Client: The target is a thioredoxin-related protein from Desulfobotulus: MQVFRMMTVSFLLFWTASAALAGDEIVWLSKDQAVERAAAEGKKIYYYFYTPSCPSCQIMGENTLKDPEVIRMLNASFFSTRVHAAQNRAQAESLGVTLVPTSIFFSAEGEEISRQSGYLPPDEFVEVLKKADVEK

The starting minibinder is: DEEQRRRLEEGQRDFVEAFLREATEEAREFFRNNRNIFYAFRNAYVDVVYFGDDIDEVLRAMRREFGGDELLERFLERFQEELEEERERRRRQ

This is the structural model for those sequences.
């Protein structure tokens, strides 16, 4: 009984510490901040292309990009930037983005690693993040 | 919105089930090696069939993003036929 109670207390403290570190939201940077920090810190860049009126974009933003594991992985391993594709046509065109939502991953040196078009549920997006994180 | 999410995910499952049932080995190999393009087709299916997007506009965007591959163009042409058939099928319901 005492051993069980001691294990329970340690488990609860571990869980509360983990939750406090996870954060509530993705840290969105400007393009220039993401590129500059990626080069300085050797971390990858996540570009998220969207429009507010796109139903799949709305669901991506409300579900997948609110998922605690997605938030944790993006904030820990990437510098994230988002692009309103209709308001930033030149930027979308320069990267060949014609479909939204679109996720593009770049190395710290600015080389494209991968891209994914369309809504991905949280579990599929976590797998995409794992693959992007281990490249180069 | 939970209802829109369920419809989106149902549409994704419907696309995958149809692909697994009907795809040629050539198509299976192509999309296995081009997962980003597979996701784009799945997304386009949902946008057209479940959210009512215009078939020609969606396919034009896909051709601009992925164009130049002769095999992919054949898949896009077949996909257009499938989308038009599905739209017609739903109109009769």
């Amino acid at each position: 009984m005492q051993v069980f109670r001691m294990m329970t207390v340690s488990f609860l403290l571990f869980w509360t510490a983990s939750a406090a570190l996870a954060g509530d939201e993705i840290v969105w940077l400007s393009k220039d901040q993401a590129v500059e920090r990626a080069a300085a810190e050797g971390k990858k860049i996540y570009y998220y292309f969207y429009t507010p009126s796109c139903p799949s974009c709305q669901i991506m933003g409300e579900n997948t990009l609110k998922d605690p594991e997605v938030i944790r992985m993006l904030n820990a391993s990437f510098f994230s930037t988002r692009v309103h594709a209709a308001q930033n046509r030149a930027q979308a065109e320069s990267l060949g983005v014609t479909l939204v939502p679109t996720s593009i991953f770049f190395s710290a040196e600015g080389e494209e690693i991968s891209r994914q078009s369309g809504y991905l549920p949280p579990d599929e997006f976590v797998e995409v993040l794992k693959k992007a994180d281990v490249e180069k | 919105d939970e209802e829109q999410r369920r419809r989106l995910e149902e549409g994704q499952r419907d696309f995958v089930e149809a692909f697994l049932r009907e795809a040629t080995e050539e198509a299976r190999e192509f999309f296995r090696n081009n997962r980003n393009i597979f996701y784009a087709f799945r997304n386009a299916y949902v946008d057209v069939v479940y959210f009512g997007d215009d078939i020609d506009e969606v396919l034009r965007a896909m051709r601009r993003e992925f164009g130049g591959d002769e095999l992919l163009e054949r898949f896009l042409e077949r996909f257009q036929e499938e989308l038009e058939e599905e739209r017609e099928r739903r109109r009769r319901q």

Consultant: Every structure and binding effect we discuss is computed rather than measured.

Client: How would mutating the binder's tyrosine 39 to arginine change its engagement with the target?

Consultant: Predicted engagement is about the same, so the starting sequence remains our working design. Tyr39, in helix 3, rests against the target's Gln116 and Leu120. Arginine keeps both contacts and adds a hydrogen bond to Gln116 and a salt bridge to target Glu124, without evident benefit here.

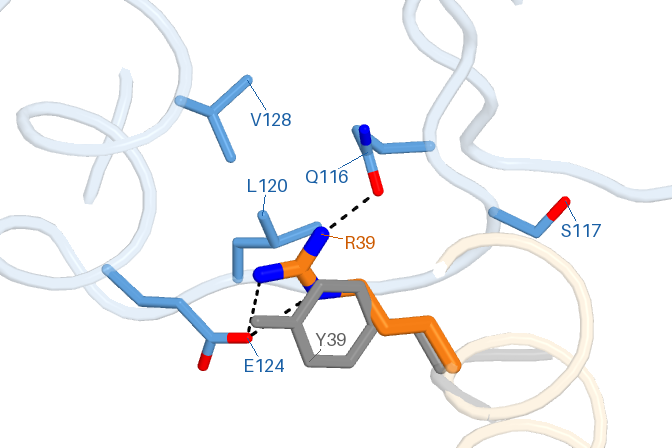
Tyrosine 39 to arginine, with the old side chain gray, the new one orange, and target residues including Gln116, Leu120 and Glu124 blue. Only one of the repeated predictions is pictured each time, with dashes for its possible hydrogen bonds; the text goes by what most predictions agree on, which may be fewer bonds.

Client: If we change glutamate 9 to aspartate, does the binder hold on any differently?

Consultant: Yes, its predicted hold is far weaker. Glu9, in helix 1, hydrogen-bonds to target Tyr119, while aspartate, one carbon shorter, apparently cannot reach. The binder's Glu65 also loses its hydrogen bonds to the target backbone.

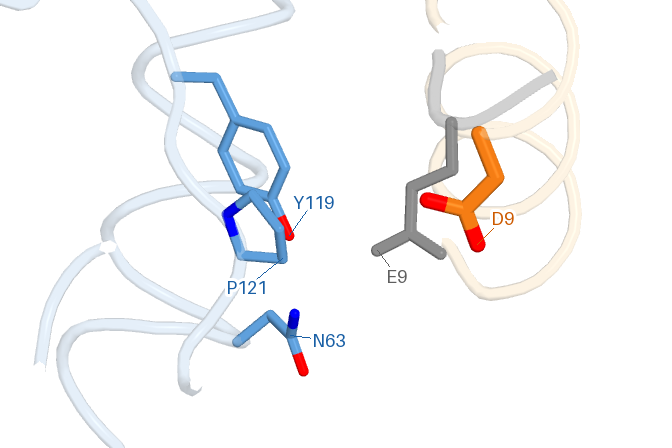
Glutamate 9 to aspartate, with target Asn63, Tyr119 and Pro121.

Client: Is the asparagine 43 to valine variant worth pursuing?

Consultant: No, it is predicted to bind far worse. Asn43, in helix 3, lies against target Gly118. Branched valine may fit poorly so near the backbone, but this variant has no reliably modelled placement, so that is conjecture.

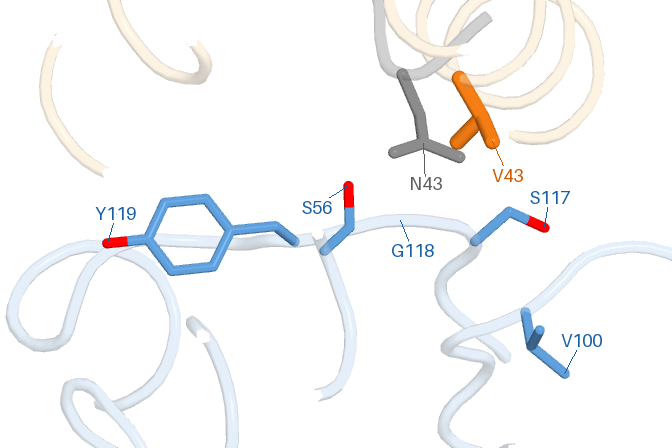
Asparagine 43 to valine, with target Ser117, Gly118 and Tyr119.

Client: Is glutamate 65 to proline worse or better at binding than the working design?

Consultant: It is predicted to be far worse. Glu65, in helix 4, hydrogen-bonds to the backbone of target Thr98 and Leu99 and forms a salt bridge with target Arg115. Proline's side chain can do neither and probably disrupts the helix, though how this variant would sit is uncertain.

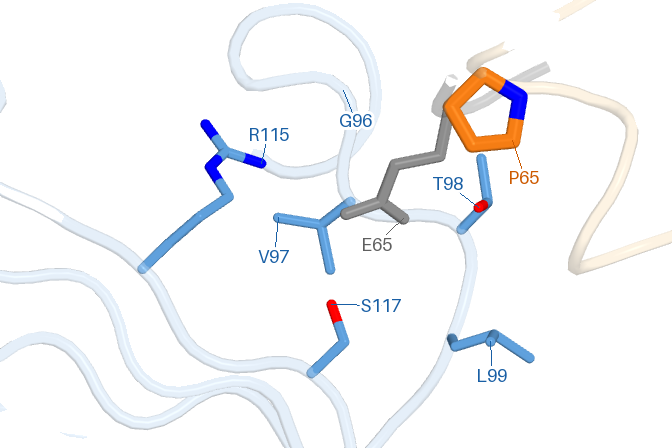
Glutamate 65 to proline, with target Thr98, Leu99 and Arg115.

Client: Does arginine 42 to alanine improve complementarity at the interface?

Consultant: No, computed binding worsens sharply. Arg42, in helix 3, forms a salt bridge with target Glu124, whereas alanine makes no lasting contact. Losing that charge pair is the likely cause, although contacts also shift elsewhere.

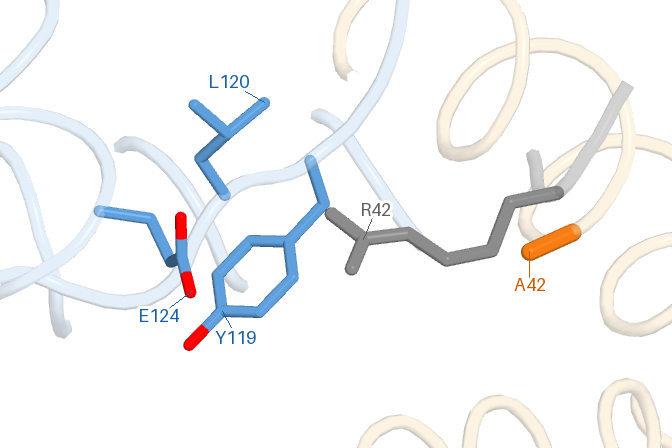
Arginine 42 to alanine, with target Tyr119, Leu120 and Glu124.

Client: Suppose someone changes aspartate 47 to methionine. Would that be an upgrade?

Consultant: Yes, a predicted upgrade, and it becomes the working design. Asp47, in helix 3, hydrogen-bonds to target Ser56, and methionine nestles against that serine instead. A flexible, nonpolar side chain may be easier to bury here than a charge that must shed its water.

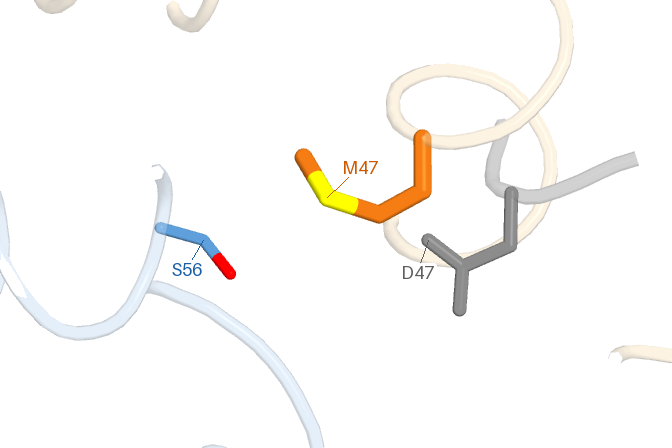
Aspartate 47 to methionine, with target Ser56.

Client: With Met47 in place, how would glutamate 9 to aspartate change engagement?

Consultant: It weakens predicted engagement. Glu9 both touches and hydrogen-bonds to target Tyr119, and aspartate keeps neither interaction. Since the charge is the same, both attempts suggest that length matters here.

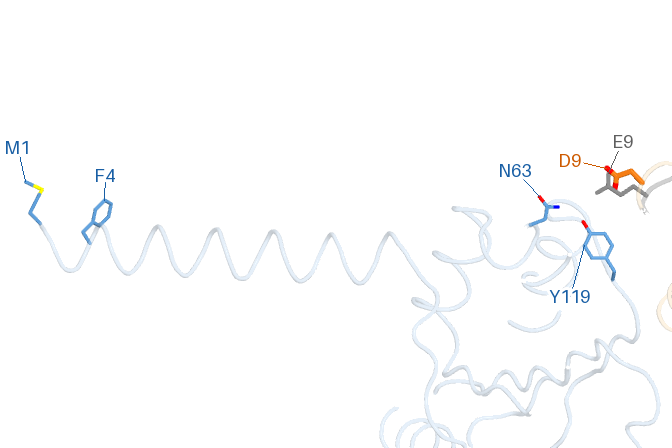
Glutamate 9 to aspartate, with target residues including Asn63 and Tyr119.

Client: If we change glutamine 4 to tyrosine, does the binder hold on differently?

Consultant: Yes, it is expected to lose some hold. Gln4, in helix 1, only grazes target Gln58 and Ile59. Tyrosine leans on target Pro55 and Ile59, but the binder's Leu8, Tyr39 and Phe51 lose touch with target Ser56, Gln116 and Pro55, respectively. The ring may gain its place at their expense.

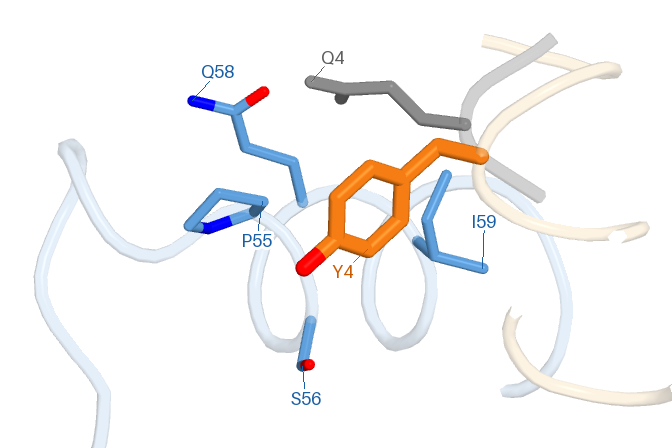
Glutamine 4 to tyrosine, with target Pro55, Ser56, Gln58 and Ile59.

Client: Is the arginine 5 to tyrosine variant worth pursuing?

Consultant: No, its modelled binding is worse. The binder's Arg5, in helix 1, lies across target Ile59 and Asn63, and tyrosine retains only Ile59. Binder Glu9 and Gln12 also lose their hydrogen bonds to target Tyr119, which may outweigh new bonds elsewhere.

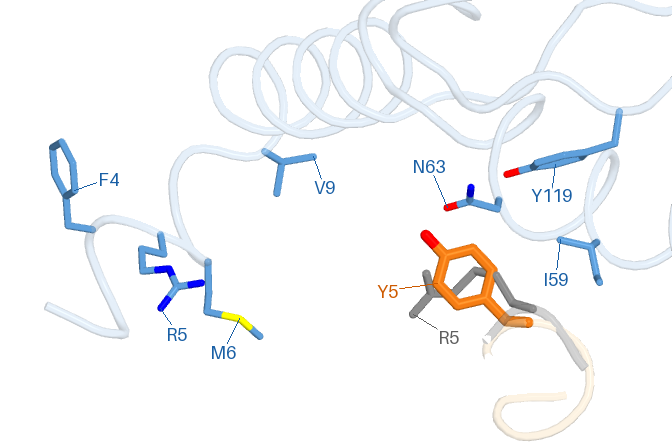
Arginine 5 to tyrosine, with target residues including Ile59, Asn63 and Tyr119.

Client: Does glutamine 4 to asparagine bind any worse or better than the working design?

Consultant: It is predicted to be equivalent, so Gln4 stays. Asparagine settles against target Ile59, which glutamine only brushes, but this small adjustment seems to count for little.

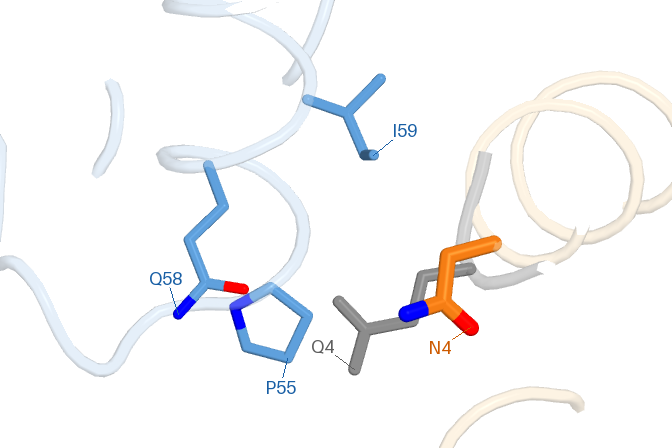
Glutamine 4 to asparagine, with target Pro55, Gln58 and Ile59.

Client: Does tyrosine 39 to arginine improve complementarity in the Met47 design?

Consultant: Yes, predicted binding improves, and Arg39 joins the working design. It preserves tyrosine's contacts with target Gln116 and Leu120, hydrogen-bonds to Gln116 and pairs with target Glu124. Its long stem and positive tip plausibly suit a leucine beside an acid. The same contacts bring no gain in the starting design, and they do not explain why Met47 makes the difference.

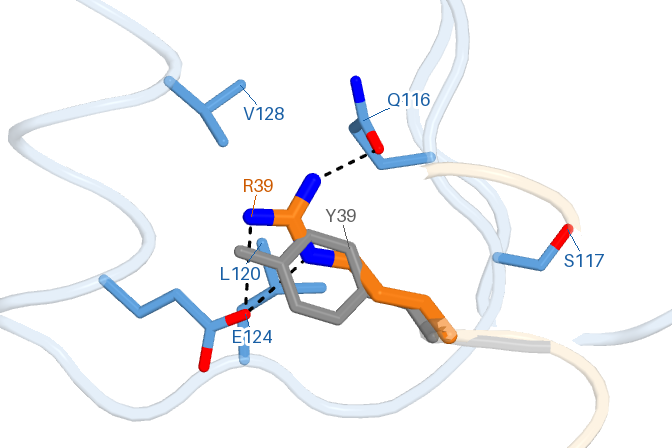
Tyrosine 39 to arginine, with target Gln116, Leu120 and Glu124.

Client: Suppose someone mutates glutamate 65 to tyrosine. Is that an upgrade?

Consultant: No, the prediction is more of a wash, and Glu65 stays. Tyrosine gives up the salt bridge and much of the hydrogen bonding, but has a backbone hydrogen bond to target Thr98 and lies against target Leu99, Arg115 and Ser117. That broader packing may compensate.

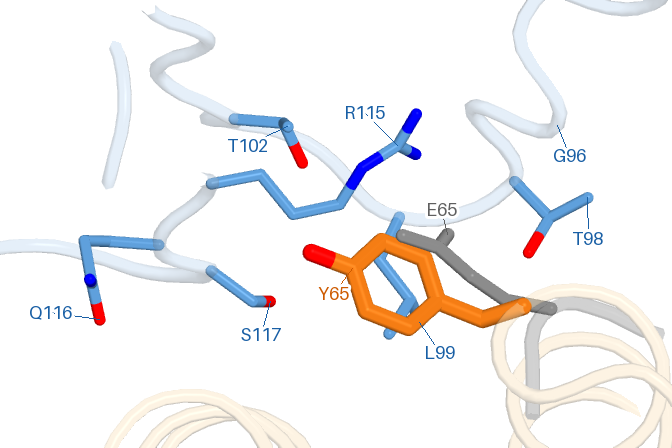
Glutamate 65 to tyrosine, with target Thr98, Leu99, Arg115 and Ser117.

Client: How would glutamine 12 to tryptophan change engagement?

Consultant: It greatly weakens computed engagement. Gln12, in helix 1, hydrogen-bonds to the backbone of target Tyr119. Tryptophan finds no stable partner, and the binder shifts, pulling its Arg5 off target Ile59 and Asn63. The bulky ring probably cannot fit where the slim amide does.

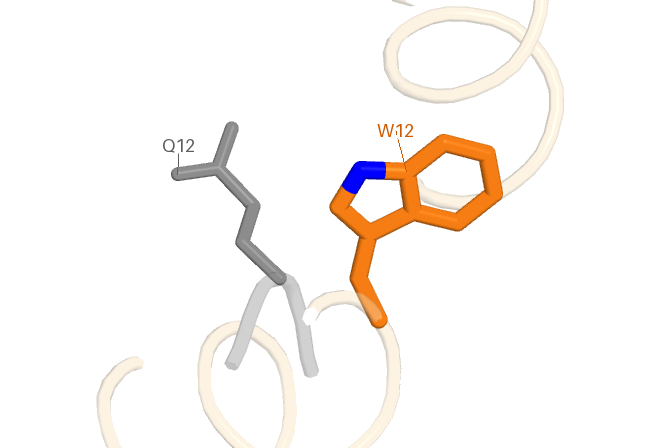
Glutamine 12 to tryptophan, with the old binder laid onto the new pose and no target residue close enough to draw.

Client: If we change glutamate 65 to phenylalanine, is the hold any different?

Consultant: Yes, the predicted hold is weaker. Phenylalanine touches only target Arg115, abandoning glutamate's contacts with target Thr98 and Leu99. Tyrosine stays in touch with both, so the trouble seems to be losing that loop rather than introducing a ring.

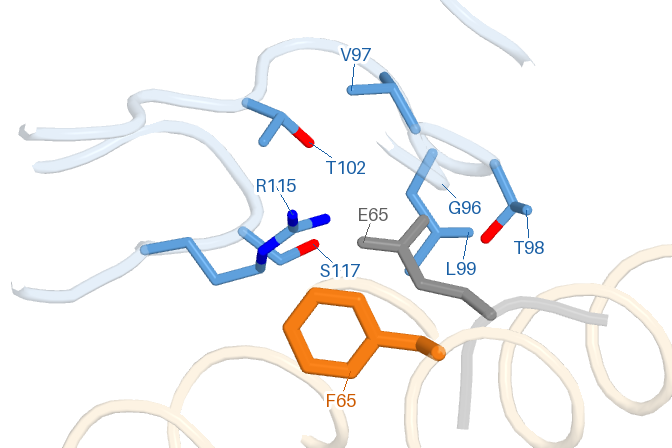
Glutamate 65 to phenylalanine, with target Thr98, Leu99 and Arg115.

Client: With Arg39 present, is glutamine 4 to asparagine worth pursuing?

Consultant: Not for binding, which is predicted to stay about the same, so we keep Gln4. Asparagine again trades glancing contacts with target Gln58 and Ile59 for a steadier one with Ile59.

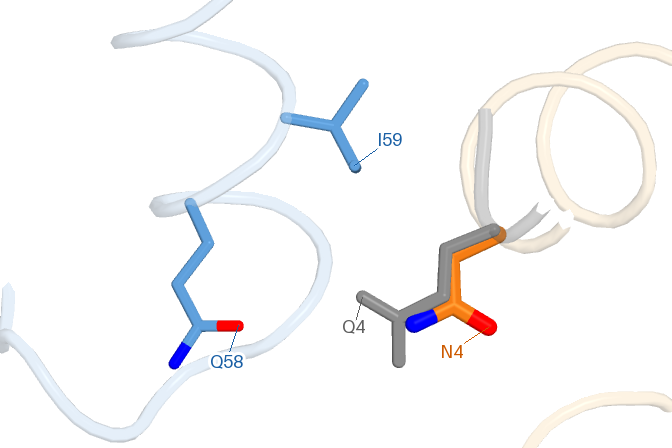
Glutamine 4 to asparagine, with target Gln58 and Ile59.

Client: Is leucine 8 to methionine worse or better at binding than the working design?

Consultant: It is predicted to be better, and the mutation is kept. Both side chains reach from helix 1 to target Ser56, Ile59 and Tyr119. Elsewhere, binder Asn43 gains a hydrogen bond to the backbone of target Tyr119 and binder Met47 reaches target Pro55, while binder Glu65 loses its salt bridge. Unbranched methionine may let the surfaces settle together more closely.

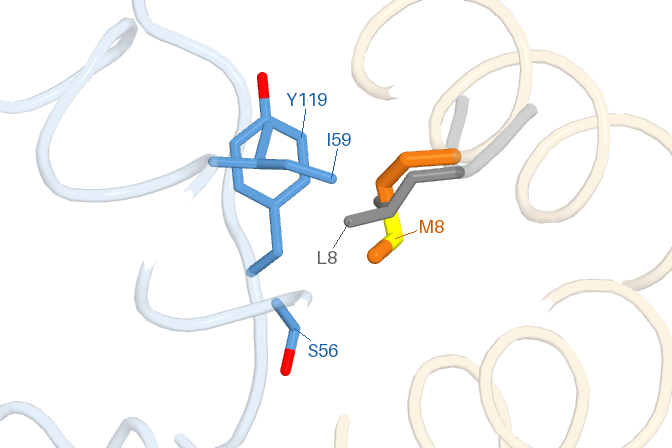
Leucine 8 to methionine, with target Ser56, Ile59 and Tyr119.

Client: Which design comes out best overall?

Consultant: The one combining aspartate 47 to methionine, tyrosine 39 to arginine and leucine 8 to methionine. It is predicted to bind far better than the start, with a confidently modelled interface.

Its sequence is: DEEQRRRMEEGQRDFVEAFLREATEEAREFFRNNRNIFRAFRNAYVMVVYFGDDIDEVLRAMRREFGGDELLERFLERFQEELEEERERRRRQ

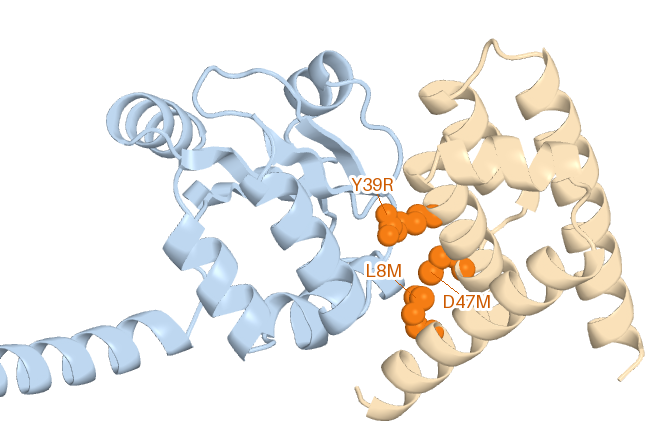
The whole final complex, with the target pale blue, the binder pale orange, and the binder's Met8, Arg39 and Met47 side chains as orange spheres.

Client: What does this target want from a binder?

Consultant: The predictions favor flexible, nonpolar methionines at binder positions 8 and 47, against the target helix bearing Pro55, Ser56 and Ile59. Around target Tyr119, they favor polar side chains of suitable reach: Glu9, Gln12 and Asn43. Target Glu124 is best met by positive charge, from Arg42 and, with Met47 present, Arg39. Binder position 65 should engage the target's Thr98 and Leu99 loop, as glutamate or tyrosine does.

The predictions argue against shortening the binder's Glu9, trimming Arg42 to alanine, placing valine at 43, or putting proline or phenylalanine at 65. They also disfavor the aromatic rings tried at positions 4, 5 and 12, each of which costs contacts elsewhere in the interface.